Engineer: What is the target?

Analyst: It is a DUF4304 domain-containing protein from Bacteroidota, possibly just one domain of it. The site spans strands, loops and helix residues, mixing hydrophobic side chains with polar groups.

Engineer: Here is the target sequence: MAEKHGFTRAFGGWFKESLECLAVLDLQKSNYGNYFELNIKIYVQGAFGNSYKKTKELVKKDIGNIFTRQPNEYSYLLNLDQKTEDIKRITGIDLFFRDYLTPRLDKLLTKVGIIELESKKHLYLLPAVKEQIYLLLGK

And here is the starting 75-residue minibinder: MPLLTASQARFAARYIRRAAGPAQTAADFTPEELEPFIDHLRRNFPDFGEDESDEPLTPDERELARKYNGYVRRR

This is the structural model for those sequences.
Amino acid sequence: MAEKHGFTRAFGGWFKESLECLAVLDLQKSNYGNYFELNIKIYVQGAFGNSYKKTKELVKKDIGNIFTRQPNEYSYLLNLDQKTEDIKRITGIDLFFRDYLTPRLDKLLTKVGIIELESKKHLYLLPAVKEQIYLLLGK
Amino acid sequence: MPLLTASQARFAARYIRRAAGPAQTAADFTPEELEPFIDHLRRNFPDFGEDESDEPLTPDERELARKYNGYVRRR
């Protein structure tokens, strides 16, 4: 499913990259129930002096400079206790990618797009991360 | 606005450490800057602060909780 939407499978996760950023999707089993959380991690090339490439640590250990999860309205797709028909679950996941994730990642894969989302309050940035993005943009 | 529990302070400090490394600490936030950060965590992480531990809070975790909860109590 993720590969249909431009992701590369590696190290137990999914990667999408641009010249400026590396996006990682990681499907994590909850410790608190029979459901998964979709971890969405963005690594900004050059932030804090770091260079990022596709590695196992970016999927399993690290959380990125920007870390979020799927919106609540899509959480039902990841709940294993819900008796959703397989075709409806597959269709819902495809709509999640098309309607939410791909448009959002198109912005998150650029430094300008990240700042735009933050300015509209659609994304939270730690102050240190925001400072690094501005430094990298040459402000 | 709810106060931060010890588990929530631990979660928040871990997020900062892993996202920004040593470049960001609790001391670097104003209380006003902590409000949108904690709001982000509450909104985006259903498991925010659900991990329980017997470990004492680190100084940074305690400062984060002290600063945020002081701000909340003053409002």

How do they meet?

Analyst: The binder's first helix lies against target Phe48, Ile63 and Phe67, and its second against target Tyr124 and Leu126. A later loop reaches target Tyr32 and Arg69. All structures and outcomes here are model predictions, so experiments could differ.

Engineer: In the first trial, do the binder mutations alanine 20 to isoleucine and histidine 40 to aspartate damage the interface?

Analyst: Yes, predicted binding suffers greatly, and no reliable pose emerges. In the incumbent, the best design so far, Ala20 touches target Phe48 and His40 touches target Tyr124. Added bulk at the former or negative charge at the latter could be responsible.

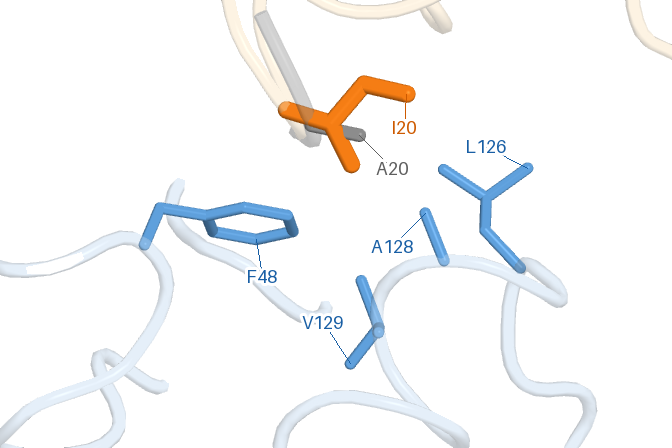
Alanine 20 to isoleucine near target Phe48 and Ala128, with the old side chain gray, the new one orange and target residues blue. In every panel, a dashed line is a polar contact in that particular model; only those that persist from model to model count as bonds in the text.

Engineer: If alanine 19 to proline, proline 36 to leucine and histidine 40 to tyrosine were the only differences, would binding remain the same?

Analyst: No, it is predicted to fall sharply, leaving the pose uncertain. Ala19 hydrogen-bonds through its backbone to target Asn65, and proline could distort that helix. The other two mutations alter contacts with target Tyr124, so blame is unclear.

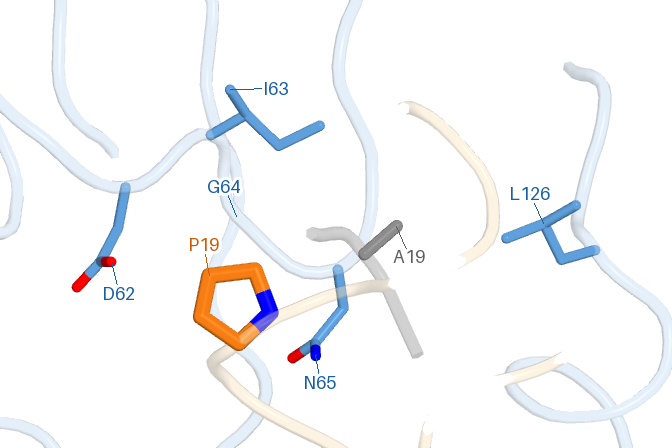
Alanine 19 to proline, overlaid on the incumbent's pose near target Gly64 and Asn65.

Engineer: I'm worried about tyrosine 15 to threonine, alanine 19 to tyrosine and phenylalanine 37 to valine. Should I be?

Analyst: Yes, binding is predicted to worsen greatly, with no dependable placement. Tyr15 normally contacts target Ile63, Phe67 and Leu126 and hydrogen-bonds to the Phe67 backbone. Phe37 covers target Tyr124 and Leu126. Both shrink, while a ring at 19 may crowd target Asn65.

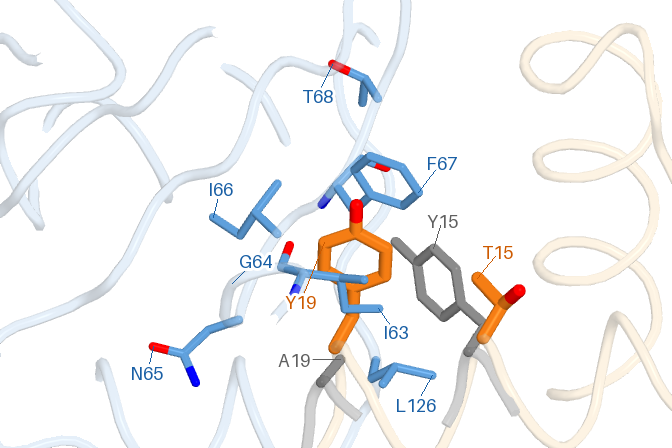
Alanine 19 to tyrosine and tyrosine 15 to threonine, overlaid on the incumbent's pose near target Asn65 and Phe67.

Engineer: Does tyrosine 15 to threonine with phenylalanine 37 to methionine harm the interface?

Analyst: Yes, the predicted loss is large, and the pose is again unresolved even with Ala19 intact. Removing both rings that meet target Leu126 may leave that hydrophobic patch poorly covered.

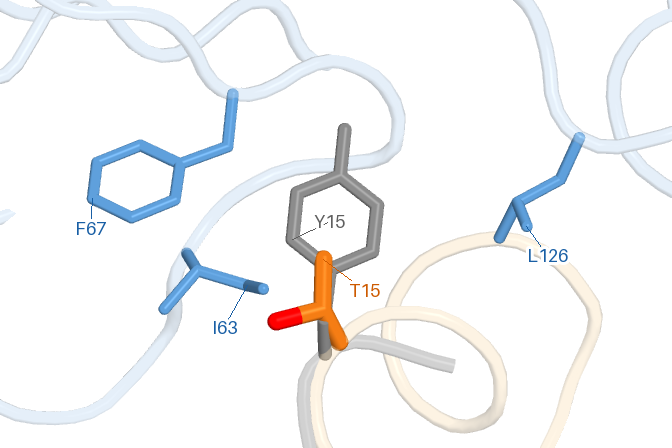
Tyrosine 15 to threonine, overlaid on the incumbent's pose near target Ile63, Phe67 and Leu126.

Engineer: With glutamine 24 to methionine, phenylalanine 37 to tyrosine and proline 46 to asparagine, would binding stay the same?

Analyst: No, it is expected to drop steeply, without a trustworthy pose. Methionine lacks the amide of Gln24, which hydrogen-bonds to the backbone of target Ala128. Tyrosine brings a hydroxyl toward target Leu126, and Pro46 only grazes target Glu37. These effects cannot be separated.

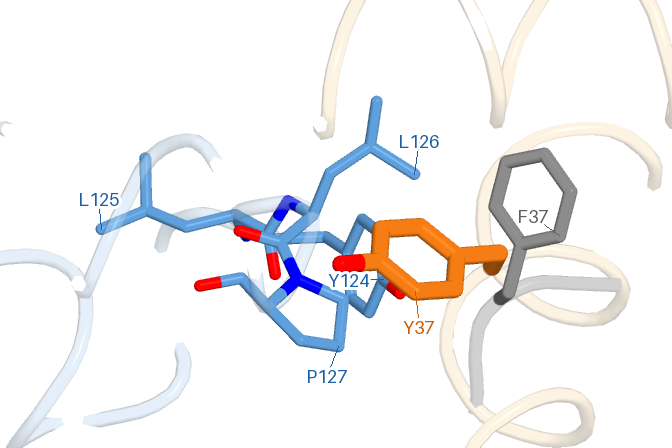
Phenylalanine 37 to tyrosine, overlaid on the incumbent's pose near target Tyr124 and Leu126.

Engineer: Should I worry about alanine 19 to leucine, phenylalanine 29 to isoleucine and glutamate 50 to arginine?

Analyst: Yes, predicted binding is far weaker, and the binder has no clear placement. The original residues touch target Asn65, Pro127 and Tyr32, respectively. Position 19 may have little room, though the other mutations could contribute.

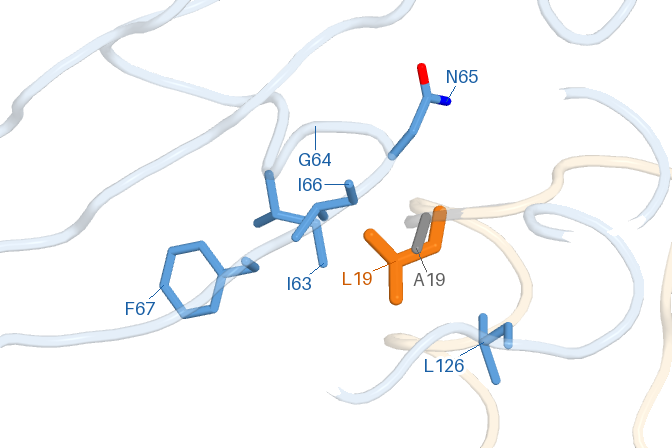
Alanine 19 to leucine near target Asn65 and Phe67.

Engineer: Do tyrosine 15 to isoleucine and histidine 40 to leucine damage the interface?

Analyst: Yes, binding likely suffers badly, and the modelled pose is unreliable. Both stay hydrocarbon-rich but lose the polar rings that meet target Phe67 and Tyr124. Hydrophobicity alone seems insufficient here.

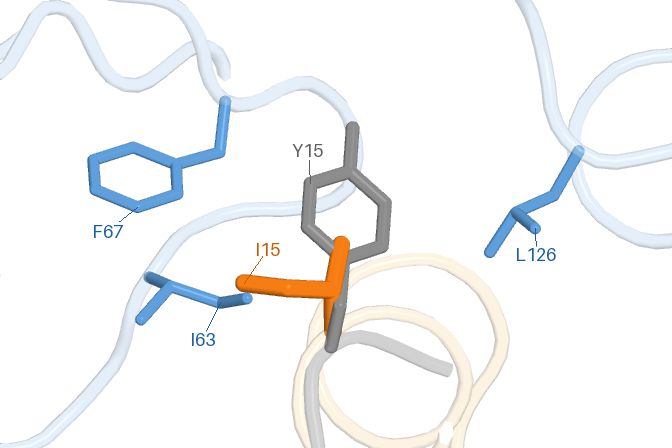
Tyrosine 15 to isoleucine, overlaid on the incumbent's pose near target Ile63 and Phe67.

Engineer: Would binding be unchanged by tyrosine 15 to glutamine, phenylalanine 45 to arginine and aspartate 47 to glutamate?

Analyst: No, a large decrease is predicted, with no settled pose. Besides losing the Tyr15 ring, this puts a positive charge where Phe45 rests against target Phe67 and Arg69. It also lengthens Asp47, which forms a salt bridge with that arginine.

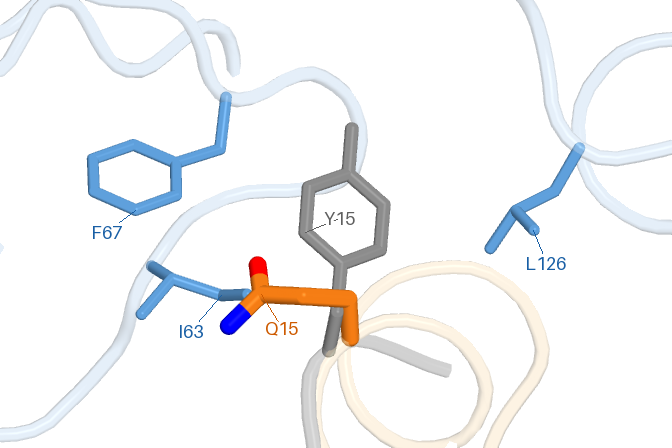
Tyrosine 15 to glutamine, overlaid on the incumbent's pose near target Ile63 and Phe67.

Engineer: Should proline 46 to serine and aspartate 51 to glutamate concern me?

Analyst: No, they are predicted to enhance binding, and this becomes the incumbent. Both loop positions previously only brushed the target. Now Ser46 hydrogen-bonds to target Glu37, and the Glu51 backbone to target Tyr32. Either bond may help anchor the loop.

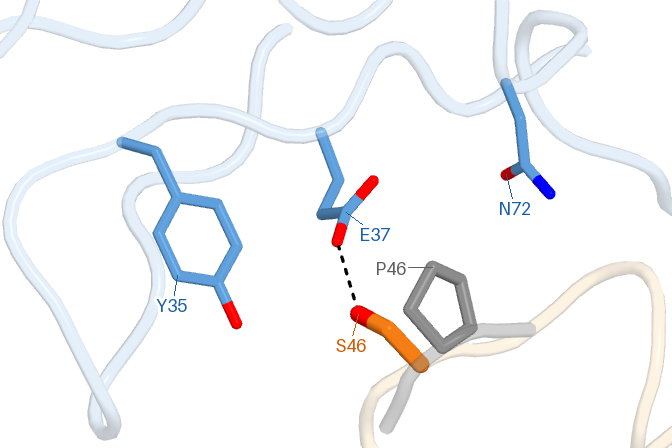
Proline 46 to serine near target Tyr35 and Glu37.

Engineer: Do proline 22 to lysine and glutamate 50 to arginine hurt the interface?

Analyst: No, they likely benefit binding, and both carry forward. The contacts don't explain why. Position 22 has no lasting target contact either way, and Arg50 keeps glutamate's packing and backbone hydrogen bond with target Tyr32.

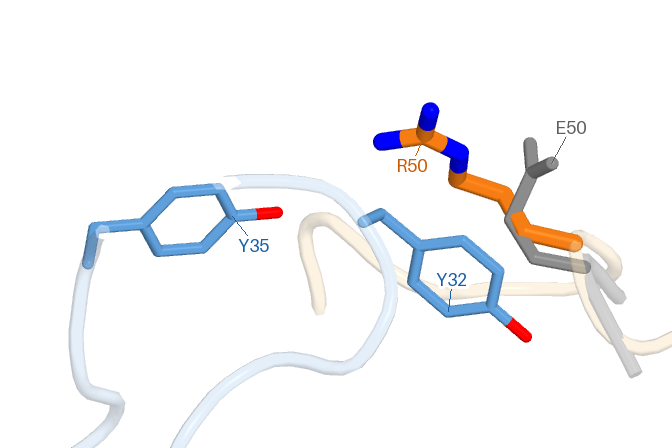
Glutamate 50 to arginine near target Tyr32 and Tyr35.

Engineer: If arginine 18 to lysine, phenylalanine 29 to methionine and phenylalanine 37 to leucine were the only differences, would binding stay the same?

Analyst: No, it is predicted to increase, giving a new incumbent. Lys18 retains contact with target Ile63 and a hydrogen bond to the target's Lys61 backbone. Leu37 still covers target Tyr124 and Leu126, while Met29 adds Leu126 to its contact with target Pro127. Binder Glu33 and His40 now reach target Pro127 and Thr68, respectively, suggesting a closer fit overall.

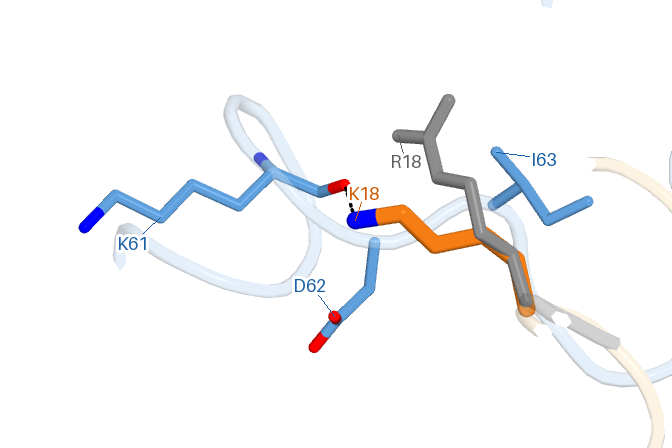
Arginine 18 to lysine near target Lys61 and Ile63.

Engineer: Might tyrosine 15 to tryptophan and arginine 50 to alanine wreck binding?

Analyst: Yes, it is predicted to worsen greatly. Trp15 touches target Ile63 and Phe67 but loses Leu126 and the hydrogen bond to Phe67. Ala50 touches target Tyr32 without the backbone bond. A new bond from Ser46 to target Tyr35 apparently cannot compensate.

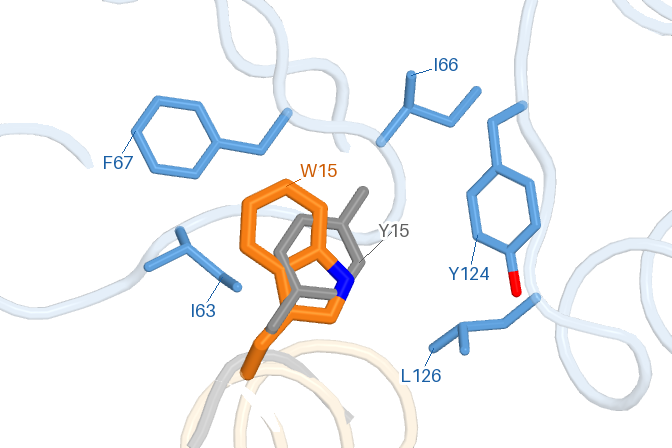
Tyrosine 15 to tryptophan near target Ile63, Phe67 and Leu126.

Engineer: Do lysine 18 to alanine and alanine 23 to glycine damage the interface?

Analyst: Yes, binding likely suffers. Ala18 still touches target Ile63 but cannot hydrogen-bond to the target's Lys61 backbone. Gly23 lacks the methyl group that met target Phe48 and only skims it.

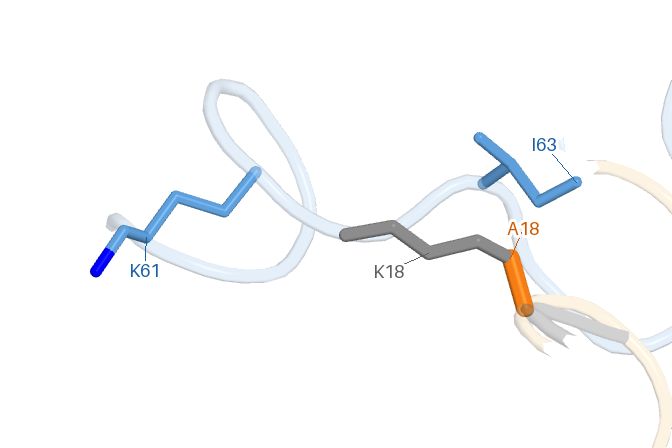
Lysine 18 to alanine near target Lys61 and Ile63.

Engineer: With lysine 18 to serine and arginine 50 to tyrosine, would binding remain the same?

Analyst: No, it is expected to decrease. Tyr50 preserves the contacts with target Tyr32, but Ser18 loses the bond to target Lys61, probably being too short. Binder His40 also leaves target Thr68.

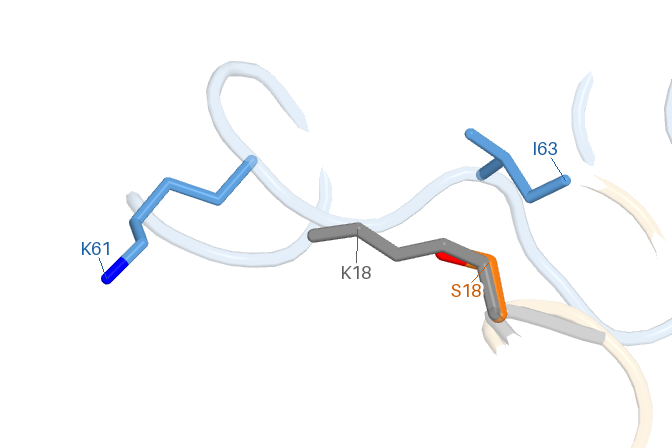
Lysine 18 to serine near target Lys61 and Ile63.

Engineer: Should I worry about tyrosine 15 to aspartate and alanine 20 to leucine?

Analyst: Yes, predicted binding is far worse. Asp15 keeps only target Ile63, placing a charge by a hydrophobic patch. Leu20 touches target Ala128 as well as Phe48, but Gln24 loses Ala128 and Met29 loses target Pro127. The bulkier leucine may displace that loop.

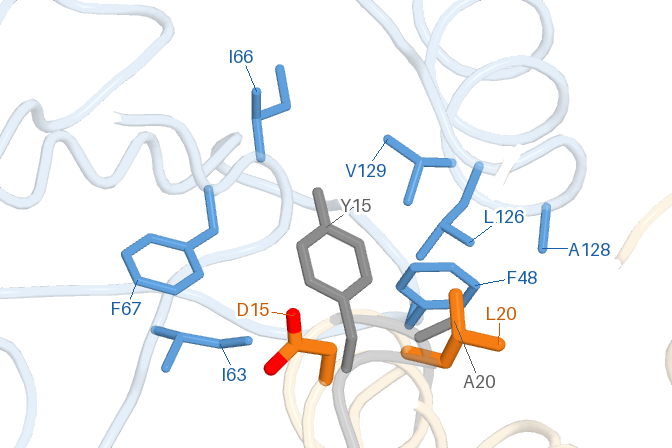
Tyrosine 15 to aspartate and alanine 20 to leucine near target Phe48, Ile63 and Ala128.

Engineer: Do tyrosine 15 to alanine and lysine 18 to glutamine damage the interface?

Analyst: No, binding likely holds, and the incumbent stays. Gln18 preserves both of lysine's contacts. Ala15 keeps only a touch on target Phe67, but binder Ala19, Leu37 and His40 now meet that ring too. Tyrosine is evidently dispensable here, perhaps because alanine lets its neighbours close in.

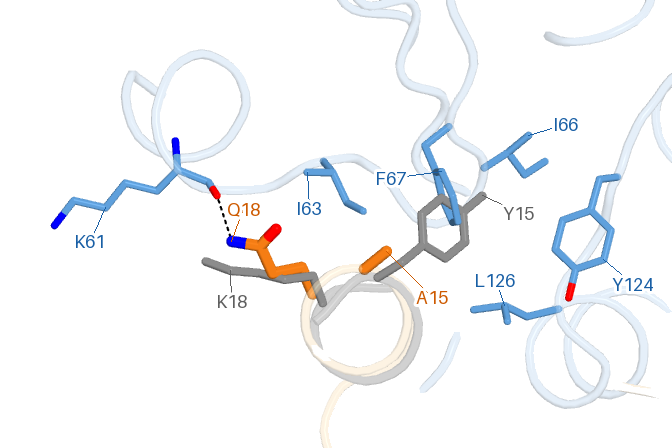
Tyrosine 15 to alanine and lysine 18 to glutamine near target Lys61, Ile63 and Phe67.

Engineer: Would tyrosine 15 to leucine and asparagine 44 to aspartate leave binding the same?

Analyst: No, it is predicted to decline. Leu15 only grazes target Ile63 and Phe67, and Asp44 loses asparagine's hydrogen bond to target Thr68. Ser46 gains a bond to target Tyr35, but Lys18 loses its bond to target Lys61, and Leu37 leaves target Leu126.

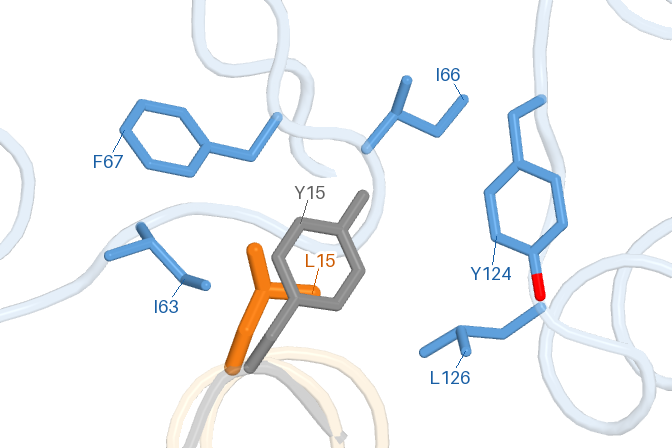
Tyrosine 15 to leucine near target Ile63, Phe67 and Leu126.

Engineer: Should I be uneasy about alanine 23 to glutamate, glutamate 33 to leucine and phenylalanine 45 to arginine?

Analyst: Yes, binding is predicted to worsen sharply. Glu23 and Leu33 still touch target Phe48 and Pro127, respectively. Arg45 loses target Thr68 and sits near target Arg69, where repulsion is plausible. Tyr15 also comes away from target Phe67, and Met29 from target Leu126.

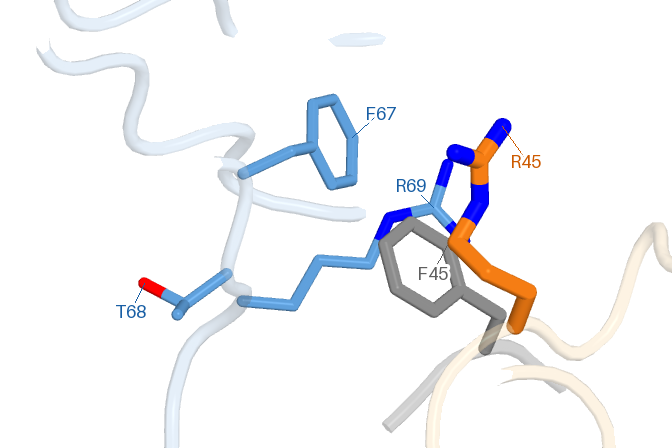
Phenylalanine 45 to arginine near target Phe67, Thr68 and Arg69.

Engineer: Which design is best overall?

Analyst: The incumbent carrying Lys18, Lys22, Met29, Leu37, Ser46, Arg50 and Glu51. It is predicted to bind far better than the start, with a confidently modelled interface. Its sequence is: MPLLTASQARFAARYIRKAAGKAQTAADMTPEELEPLIDHLRRNFSDFGREESDEPLTPDERELARKYNGYVRRR

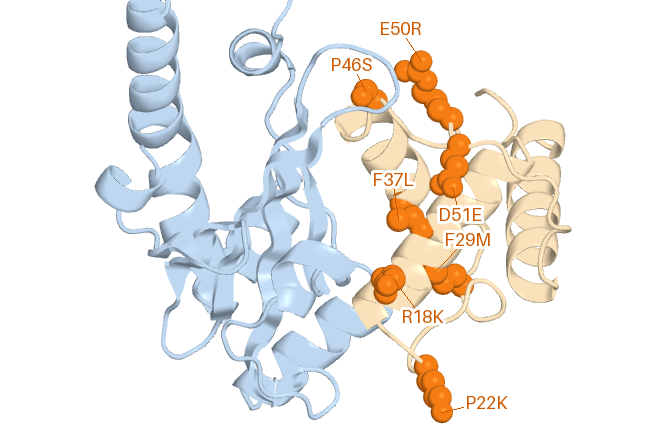
The whole final complex, with the target pale blue, the binder pale orange and side chains that differ from the start as orange spheres.

Engineer: What does this target want from a binder?

Analyst: The predictions favor covering target Ile63, Phe67, Tyr124, Leu126 and Pro127 with Tyr15, Met29, Leu37 and His40, although alanine at 15 is tolerated alongside Gln18. They favor a long hydrogen-bond donor at 18 for the target's Lys61 backbone, and alanines at 19, 20 and 23 beside target Asn65 and Phe48.

The favored polar anchors are Gln24 to target Ala128, Asn44 to target Thr68, Ser46 to target Glu37, and Asp47 to target Arg69, with Phe45 beside that arginine. Backbone bonds from 50 and 51 hold target Tyr32.

The predictions argue against bulk at 19 or 20, short side chains at 18, positive charge at 45, and most replacements of Tyr15. Every trial combines mutations, so each single-position preference remains an inference.